The target is a DUF4286 family protein from Actinomycetes. The antibody Fv studied here meets it on a largely helical surface.

Target sequence: MVDMFTYTVIADFADDQAREDYLTWMRDGHTAKVIELGAAVSGQVARLDDGRVESRYIFPDRATFTAYESGPAIELRAEGARFTVAGKVTLTRHTGEIVFDG

Starting antibody: VH: EVQLVESGGALVQPGRSLRLSCAASGFTISDFDMHWVRQAPGKGLEWVSGIFPDTGSKGYADSVKGRFTISRDNAKNSLYLQVNSLRAEDTALYYCVKIEYDVPETGGRVEITVYWGQGTLVTVSS VL: DIVMTQFPLSLPVTPGEPASISCRSSQSLRLSKDRSFLDWYLQKPGQSPQLLIYLASNRASGVPDRFSGSGSGTDFTLKISRVEAEDVGVYYCMQRYRFHTFGQGTRLEIK

Backbone model:
């Protein structure tokens, strides 16, 4: 995966119900749409020990992620707006270049 | 009121460089998708480059990759296009374009509004 | 880059008659069953382009309902039910799935 690009979304929640609703939505199609529409190599969703949820995607390169972020991501984020507008879910996004494999 | 005013277009010889500018008013430039679109005389529209909100990620058409650089200056609320190694086929009217996406609070269809400047003319001729 | 191909490139019409413009993408632009990342623009003589249709079938604000868009995936159509003199200009399809690419344009003229 060297020279590939990583995109991570950390979700924090107002309560356990918000987390379970978010995870259901992710499982029911959203994660698959990010991979398909973004041409991502892979994606996984983890429940962190502190109760947050981590969604981690691997993209072939920065350009592929940028094309996704500037186009399809706009529509996919709009589909998820109901979680963030009410303050139930807070998202933090991180991007980076993968510099070596362990 | 949204206004986009381009400048910096000129008549230049092949191989030279120019810096195109777009002064924006009525909105904060870093909050929106900003693009350059060009149109050669008597020809169709060609997307050239875009710079996107948040991270400031940039995209380029294959025809200009490596020669053109898009940037913005948030303090001056201005968009730039550095055009290097100019060729005859770069002759065009260069438009500054703002794309506004309106995301509904309840989710659903994103609404789109697009604003265009008047353009600035680049002519590359020996 | 995604290639966008329009047909026809020149479209003479009689006022009051319908017009139809086709656009084909080199790869699928599909978001969902009825939405694709395909927009239509009109550039009237001497003017900057204006958005007509977004996501294949949604009219932009202020666009008359005689304009309609359809299609999904790779094949798209813009229809004008009754052409008026003010509809003269060049029509472009544009994909926004991976950055932007315009079609070549279709020049609509009054016979």
């Amino acid at each position: 995966m060297v020279d590939m690009f990583t995109y991570t979304v950390i979700a924090d929640f107002a309560d356990d119900q918000a987390r379970e609703d978010y995870l259901t939505w992710m499982r029911d199609g959203h994660t698959a749409k990010v991979i398909e529409l973004g041409a991502a190599v892979s994606g996984q969703v983890a429940r962190l020990d502190d109760g947050r949820v981590e969604s981690r995607y691997i993209f072939p390169d920065r350009a592929t992620f940028t094309a996704y972020e500037s186009g399809p991501a706009i529509e996919l984020r709009a589909e998820g707006a109901r979680f963030t507008v009410a303050g139930k879910v807070t998202l933090t996004r991180h991007t980076g270049e993968i510099v070596f494999d362990g | 009121e949204v206004q986009l005013v381009e400048s910096g277009g000129a008549l230049v010889q092949p191989g030279r460089s120019l810096r195109l500018s777009c002064a924006a008013s009525g909105f904060t430039i870093s909050d929106f998708d900003m693009h350059w679109v060009r149109q050669a005389p008597g020809k169709g529209l060609e997307w050239v480059s875009g710079i996107f909100p948040d991270t400031g990620s940039k995209g380029y058409a294959d025809s200009v990759k490596g020669r053109f650089t898009i940037s913005r200056d948030n303090a001056k609320n201005s968009l730039y296009l550095q055009v290097n190694s100019l060729r005859a086929e770069d002759t065009a009217l260069y438009y500054c374009v703002k794309i506004e996406y309106d995301v509904p609070e309840t989710g659903g269809r994103v609404e789109i509004t697009v604003y265009w400047g008047q353009g600035t003319l680049v002519t590359v001729s020996s | 880059d995604i290639v966008m191909t329009q047909f026809p490139l020149s479209l003479p019409v009689t006022p009051g008659e319908p017009a139809s413009i086709s656009c084909r993408s080199s790869q699928s632009l599909r978001l969902s069953k009825d939405r694709s990342f395909l927009d239509w623009y009109l550039q009237k003589p001497g003017q900057s382009p204006q958005l007509l249709i977004y996501l294949a079938s949604n009219r932009a604000s202020g666009v008359p309902d005689r304009f309609s868009g359809s299609g999904s995936g790779t094949d798209f159509t813009l229809k004008i039910s009754r052409v008026e003199a003010e509809d003269v200009g060049v029509y472009y399809c544009m994909q926004r799935y991976r950055f932007h690419t315009f079609g070549q344009g279709t020049r609509l003229e009054i016979k």

Numbering runs sequentially along each chain shown, without a standard antibody scheme. The site centers on target residues Thr66 to Ala78, with Leu37 alongside. All structures and effects on binding are computed, and none has been tested by experiment. Each design is made from, and compared with, the baseline, meaning the best design so far.

## Design 1: light-chain 96

The first design puts lysine in place of light-chain Arg96, which only grazes the target's Gly71 and Glu75. The mutation is computed to be unfavorable. Lysine forms a salt bridge with Glu75, and heavy-chain Asp54 gains one with target Arg77, so the contacts do not explain the loss. An added ion pair is no guarantee of improvement.

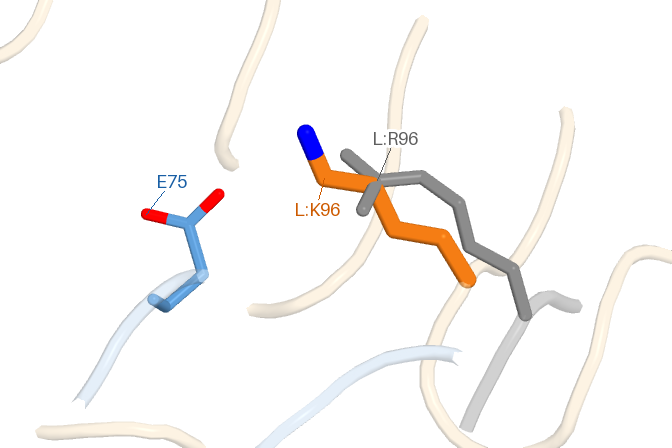
Lysine in place of light-chain Arg96 near Glu75, with the old side chain gray, the new one orange and the target blue. Only one of the repeated predictions is pictured each time, with dashes for its possible hydrogen bonds; the discussion ignores those that don't recur across predictions.

## Design 2: heavy-chain 58 and 107, light-chain 97

Threonine goes in place of heavy-chain Lys58, aspartate in place of heavy-chain Gly107, and phenylalanine in place of light-chain Tyr97. Lys58 and Gly107 brush the target's Thr66 and Ala78 respectively, while Tyr97 rests against Leu37 and Pro72.

The set is computed to be neutral, so the baseline stays. Thr58 remains peripheral, Asp107 finds no lasting partner, and Phe97 keeps the tyrosine's packing. The hydroxyl appears dispensable against these nonpolar residues.

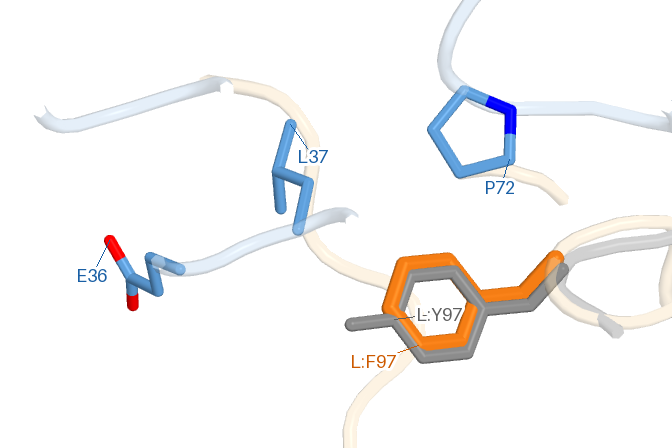
Phenylalanine in place of light-chain Tyr97, with target Glu36, Leu37 and Pro72.

## Design 3: heavy-chain 52, 105 and 107

Aspartate is introduced in place of heavy-chain Phe52, Glu105 and Gly107. On the target, Phe52 covers Thr66 and Ser70, Glu105 leans on Val85, and Gly107 grazes Ala78.

Together these are computed to be unfavorable. Asp52 pairs with target Arg77 but also sits near the negative Glu69. The other new aspartates make no stable contact, and heavy-chain Val103 leaves Ala78. Trading aromatic packing for a charge among mixed charges is a plausible cause, though it is not tested alone.

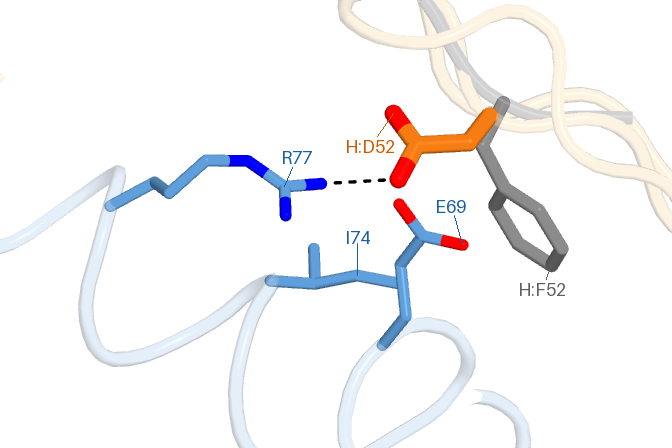
Aspartate in place of heavy-chain Phe52 near target Glu69, Ile74 and Arg77, with the old binder overlaid on the new pose.

## Design 4: heavy-chain 54 and 109, light-chain 97

This design has glutamate in place of heavy-chain Asp54, glycine in place of heavy-chain Arg109, and phenylalanine in place of light-chain Tyr97. Neither heavy-chain residue has a consistent target contact, and Tyr97 lies against Leu37 and Pro72.

The combination is computed to be favorable, and all three mutations enter the baseline. Glu54 packs against target Arg77, Gly109 brushes Glu75, Phe97 retains the ring's contacts, and heavy-chain Thr55 settles against Glu69. Glutamate's extra methylene may help it reach the target, but no single mutation can be credited.

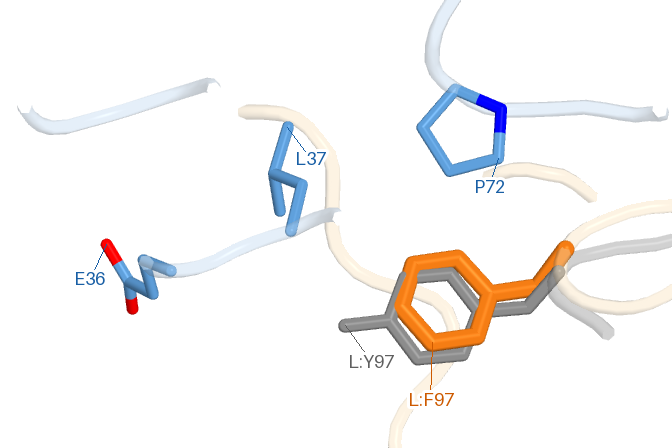
Phenylalanine in place of light-chain Tyr97, beside target Glu36, Leu37 and Pro72.

## Design 5: heavy-chain 57, light-chain 31 and 98

Arginine goes in place of heavy-chain Ser57, valine in place of light-chain Leu31, and glycine in place of light-chain Arg98. Ser57 touches target Thr66 and hydrogen-bonds to Glu69, and Leu31 rests on Glu75. Arg98 lies against Ala67 and hydrogen-bonds to the Leu37 backbone.

The result is computed to be strongly unfavorable, and the antibody cannot be placed reliably on the target. With no new contacts to read, one can only suspect that crowding a small residue's place while trimming the others disturbs too much at once.

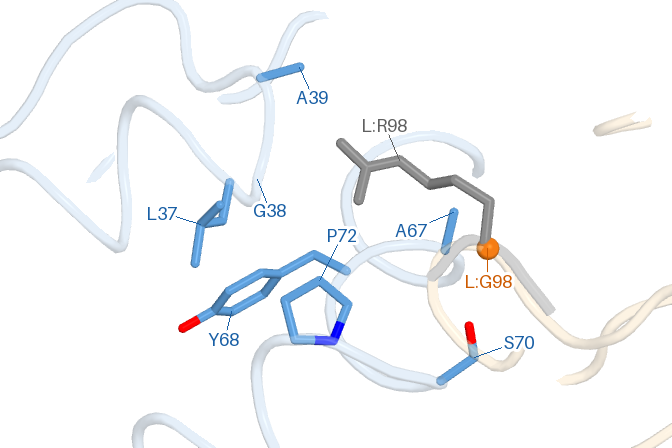
Glycine in place of light-chain Arg98, overlaid on the earlier pose near target Leu37, Ala67 and Pro72.

## Design 6: light-chain 99

Here glycine stands in place of light-chain Phe99, which spans the target's Thr66, Ala67 and Ser70 and hydrogen-bonds to Ser70 through its backbone. This mutation is computed to be unfavorable. Glycine keeps only a faint touch on Ala67, and new contacts from heavy-chain Thr55 do not compensate. Small helix residues probably leave a shallow surface that a broad ring covers well.

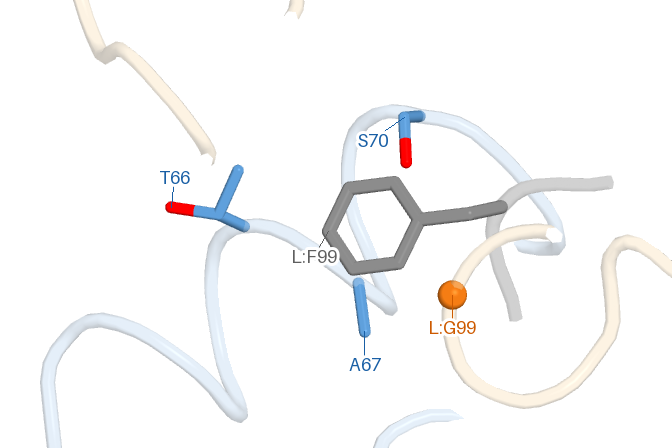
Glycine in place of light-chain Phe99, with target Thr66, Ala67 and Ser70.

## Design 7: light-chain 55

Light-chain Leu55 packs against target Glu75. Glutamate in place of Leu55 is computed to be unfavorable. The new carboxylate lies close to that of Glu75, so repulsion is the likely reason. Leucine can touch an acidic side chain without paying that price.

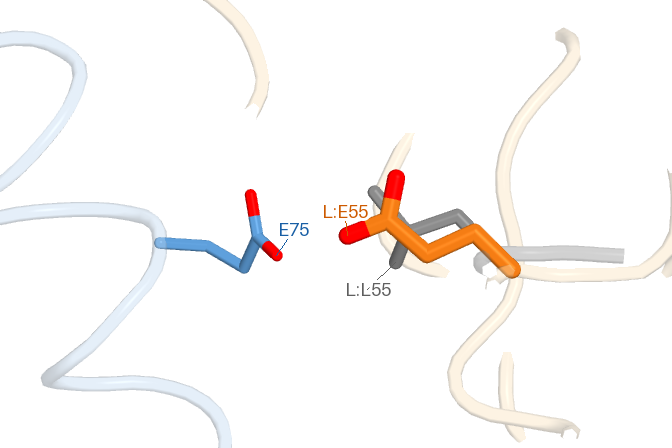
Glutamate in place of light-chain Leu55, next to target Glu75.

## Design 8: heavy-chain 58

Valine is tried in place of heavy-chain Lys58, which just reaches target Thr66. The computed effect is neutral, and the baseline is kept. Valine makes the same marginal contact, suggesting that neither length nor charge matters much here.

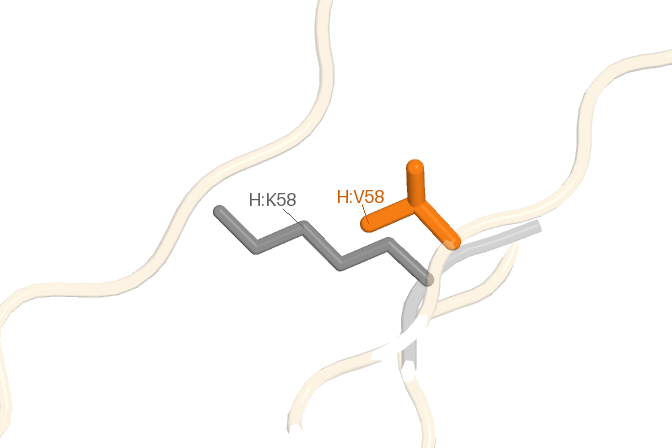
Valine in place of heavy-chain Lys58, with no target residue near enough to show.

## Design 9: light-chain 37

Isoleucine goes in place of light-chain Phe37, whose ring lies over the target's Gly71, Pro72 and Glu75. The swap is computed to be unfavorable. Of those partners, isoleucine holds only Pro72, although the heavy chain picks up contacts elsewhere. Shape seems to matter beyond hydrophobicity: a flat ring can approach glycine and proline more broadly than a branched chain can.

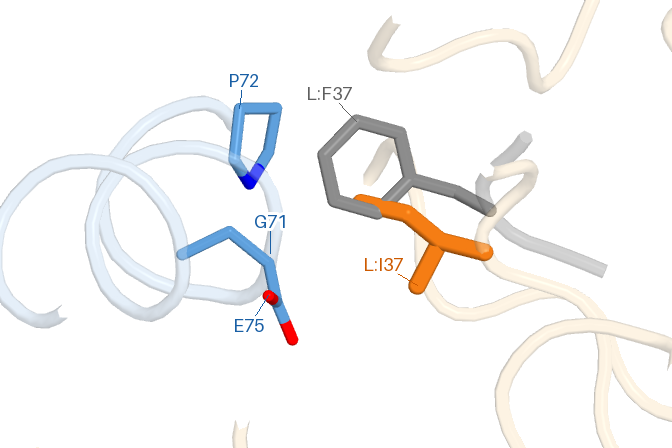
Isoleucine in place of light-chain Phe37, with target Gly71, Pro72 and Glu75.

## Design 10: heavy-chain 109, light-chain 97 and 99

This design puts proline in place of heavy-chain Gly109, and leucine in place of both light-chain Phe97 and Phe99. Gly109 skims target Glu75, Phe97 meets Leu37 and Pro72, and Phe99 covers Thr66, Ala67 and Ser70.

The trio is computed to be unfavorable. Pro109 and Leu97 preserve their predecessors' contacts, but Leu99 retains only Ala67 and loses the backbone hydrogen bond to Ser70. That echoes design 6 and makes position 99 the leading suspect.

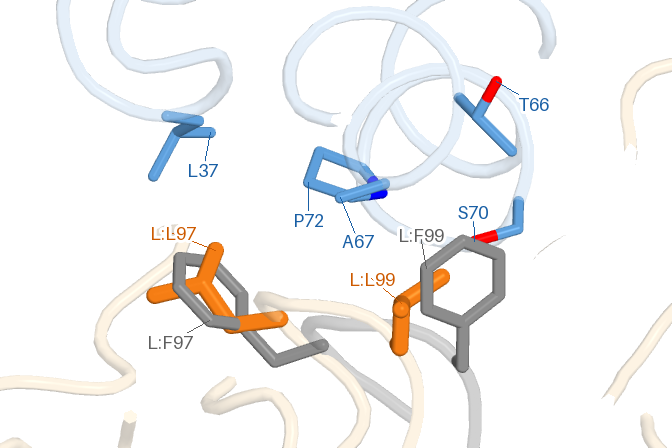
Leucine in place of light-chain Phe97 and Phe99, with target Leu37, Thr66, Ala67, Ser70 and Pro72.

## Design 11: heavy-chain 54 and 55, light-chain 97

Lysine goes in place of heavy-chain Glu54 and Thr55, and arginine in place of light-chain Phe97. Glu54 lies along target Arg77, Thr55 packs against and hydrogen-bonds to Glu69, and Phe97 rests on Leu37 and Pro72.

These mutations are jointly computed to be unfavorable. Lys54 loses contact, Lys55 only grazes target Thr95, and Arg97 exchanges its packing for a hydrogen bond to the Glu36 backbone. Heavy-chain Ser57 and light-chain Arg98 also lose their hydrogen bonds. Long positive side chains appear to fit poorly, though the blame cannot be divided.

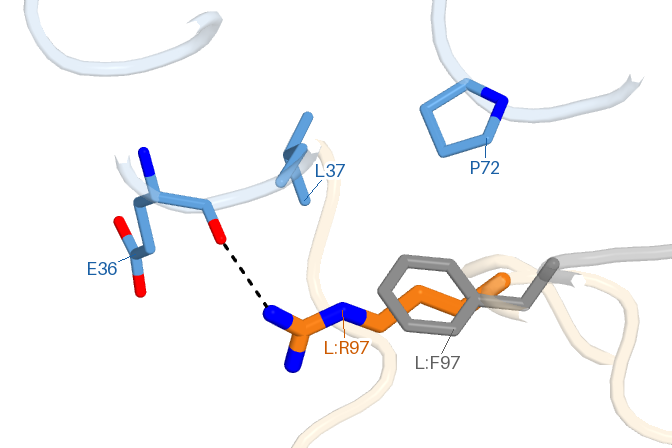
Arginine in place of light-chain Phe97, with target Glu36, Leu37 and Pro72.

## Design 12: light-chain 99

Tyrosine is put in place of light-chain Phe99, the ring over target Thr66, Ala67 and Ser70. The change is computed to be neutral and is not kept. Tyrosine preserves those contacts and adds a hydrogen bond to the target's Ala63 backbone, which may merely repay the cost of displacing water. Taken with glycine and leucine, this suggests that the ring is what counts.

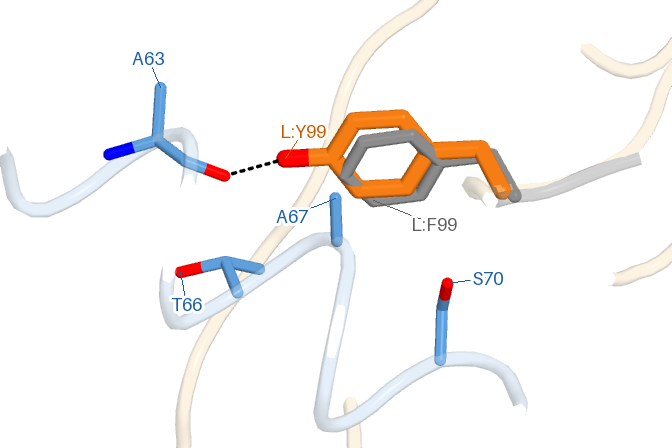
Tyrosine in place of light-chain Phe99, with target Ala63, Thr66, Ala67 and Ser70.

## Design 13: heavy-chain 32, 58 and 99

The heavy chain receives tyrosine in place of Phe32, threonine in place of Lys58, and aspartate in place of Ile99. Only Lys58 reaches the target, lightly, at Thr66.

The outcome is computed to be strongly unfavorable. Contacts at these positions are unchanged and offer no explanation. Since position 58 has tolerated substitution, the others are more suspect. A charge replacing isoleucine at the base of CDR-H3 might disrupt the loop's support.

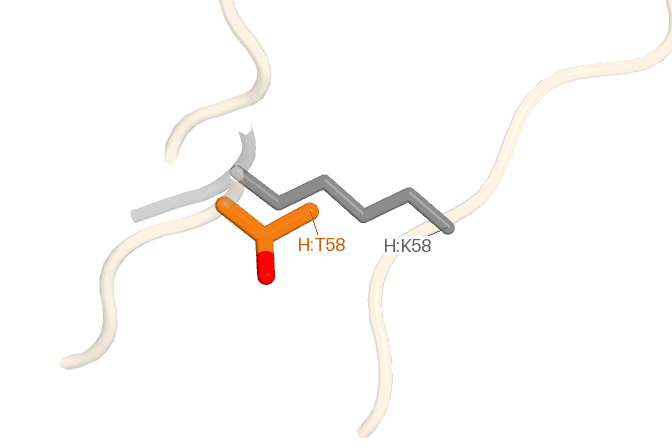
Threonine in place of heavy-chain Lys58, with no target residue close enough to draw.

## Design 14: heavy-chain 53

Serine goes in place of heavy-chain Pro53, a CDR-H2 residue with no lasting target contact. This mutation is computed to be favorable and joins the baseline. Serine does not engage the target either, but nearby heavy-chain Thr55 gains a backbone hydrogen bond to target Glu69. Removing proline's constraint may let the loop settle better. That bond also appears in designs 6 and 9, so it does not ensure a gain by itself.

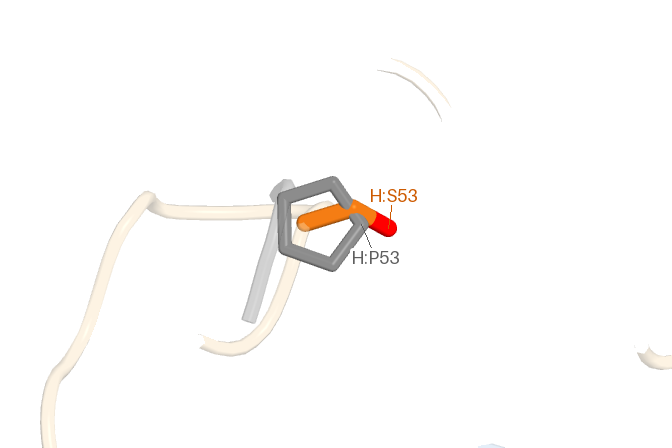
Serine in place of heavy-chain Pro53, with no target residue within drawing range.

## Design 15: heavy-chain 106

Heavy-chain Thr106, in CDR-H3, has no regular partner on the target. Glutamate in place of Thr106 is computed to make no real difference, so the baseline stands. The glutamate also stays clear of the target, presumably facing solvent.

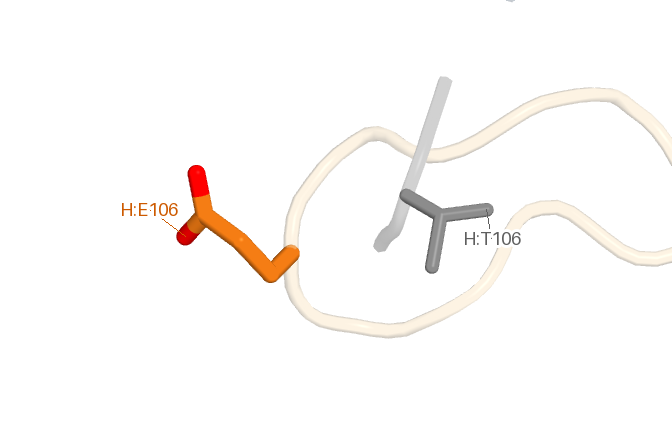
Glutamate in place of heavy-chain Thr106, with the old binder overlaid on the new pose and no target residue close enough to draw.

## Design 16: heavy-chain 105

Next comes valine in place of heavy-chain Glu105, which touched target Val85 at the start but has no stable contact in this baseline. The mutation is computed to be neutral and is left out. Valine finds nothing to pack against, which probably explains why its hydrophobicity earns nothing.

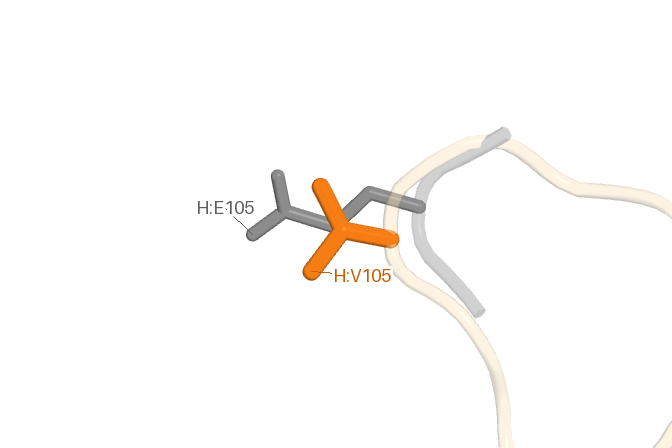
Valine in place of heavy-chain Glu105, with no target residue near enough to appear.

## Design 17: heavy-chain 58, 104 and 106

The heavy chain takes threonine in place of Lys58, leucine in place of Pro104, and glutamate in place of Thr106. Lys58 grazes target Thr66, and the others have no persistent contact.

Overall the effect is computed to be neutral, and the baseline holds. The mutated positions remain peripheral. Light-chain Arg35 gains a salt bridge with target Glu79, without evident benefit.

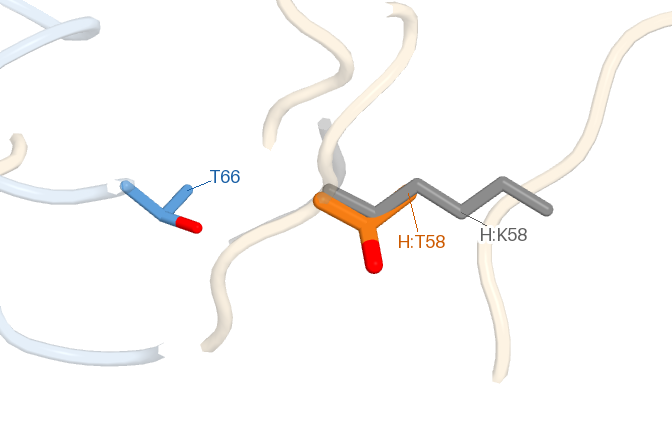
Threonine in place of heavy-chain Lys58, near target Thr66.

## What the target wants

Design 14 is the best overall, with a confidently modeled interface and better predicted binding than the start. It carries heavy-chain Ser53, Glu54 and Gly109, and light-chain Phe97.

Final antibody: VH: EVQLVESGGALVQPGRSLRLSCAASGFTISDFDMHWVRQAPGKGLEWVSGIFSETGSKGYADSVKGRFTISRDNAKNSLYLQVNSLRAEDTALYYCVKIEYDVPETGGGVEITVYWGQGTLVTVSS VL: DIVMTQFPLSLPVTPGEPASISCRSSQSLRLSKDRSFLDWYLQKPGQSPQLLIYLASNRASGVPDRFSGSGSGTDFTLKISRVEAEDVGVYYCMQRFRFHTFGQGTRLEIK

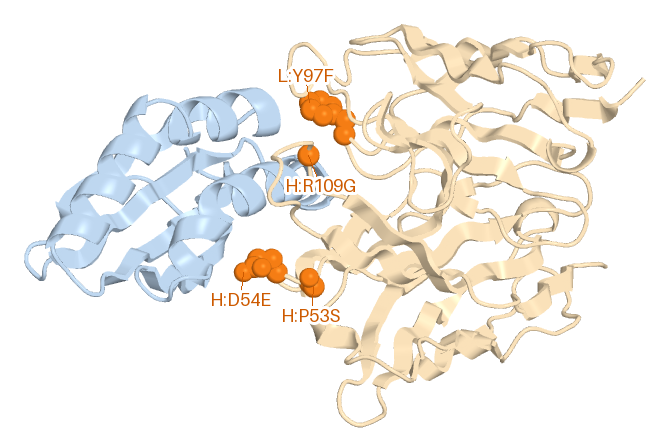
The final complex, with the target pale blue, the antibody pale orange and side chains that differ from the start as orange spheres.

The predictions favor aromatic rings over the target's small helix residues: phenylalanine at light-chain 37 over Gly71 and Pro72, and phenylalanine or tyrosine at light-chain 99 over Thr66, Ala67 and Ser70. Grouped mutations, which are weaker evidence, support keeping heavy-chain Phe52, nonpolar packing at light-chain 97, and light-chain Arg98 with its bond to the Leu37 backbone.

In heavy-chain CDR-H2, the favored arrangement has serine at 53, small hydroxyl side chains at 55 and 57 bonding to target Glu69, and glutamate at 54, which lies against Arg77 and forms a salt bridge with Arg93. Heavy-chain Tyr101, Val103 and Val110 cover target Ile74 and Ala78, though they were never varied. Target Glu75 is met by light-chain Arg35 and the leucines at 31 and 55.

The models argue against adding negative charge beside Glu75, shrinking the light-chain rings at 37 and 99, or replacing light-chain Arg96 with lysine. Heavy-chain 58 and 104 to 107 look tolerant but unrewarding, while heavy-chain Phe32 and Ile99 warrant caution even though they lie off the interface.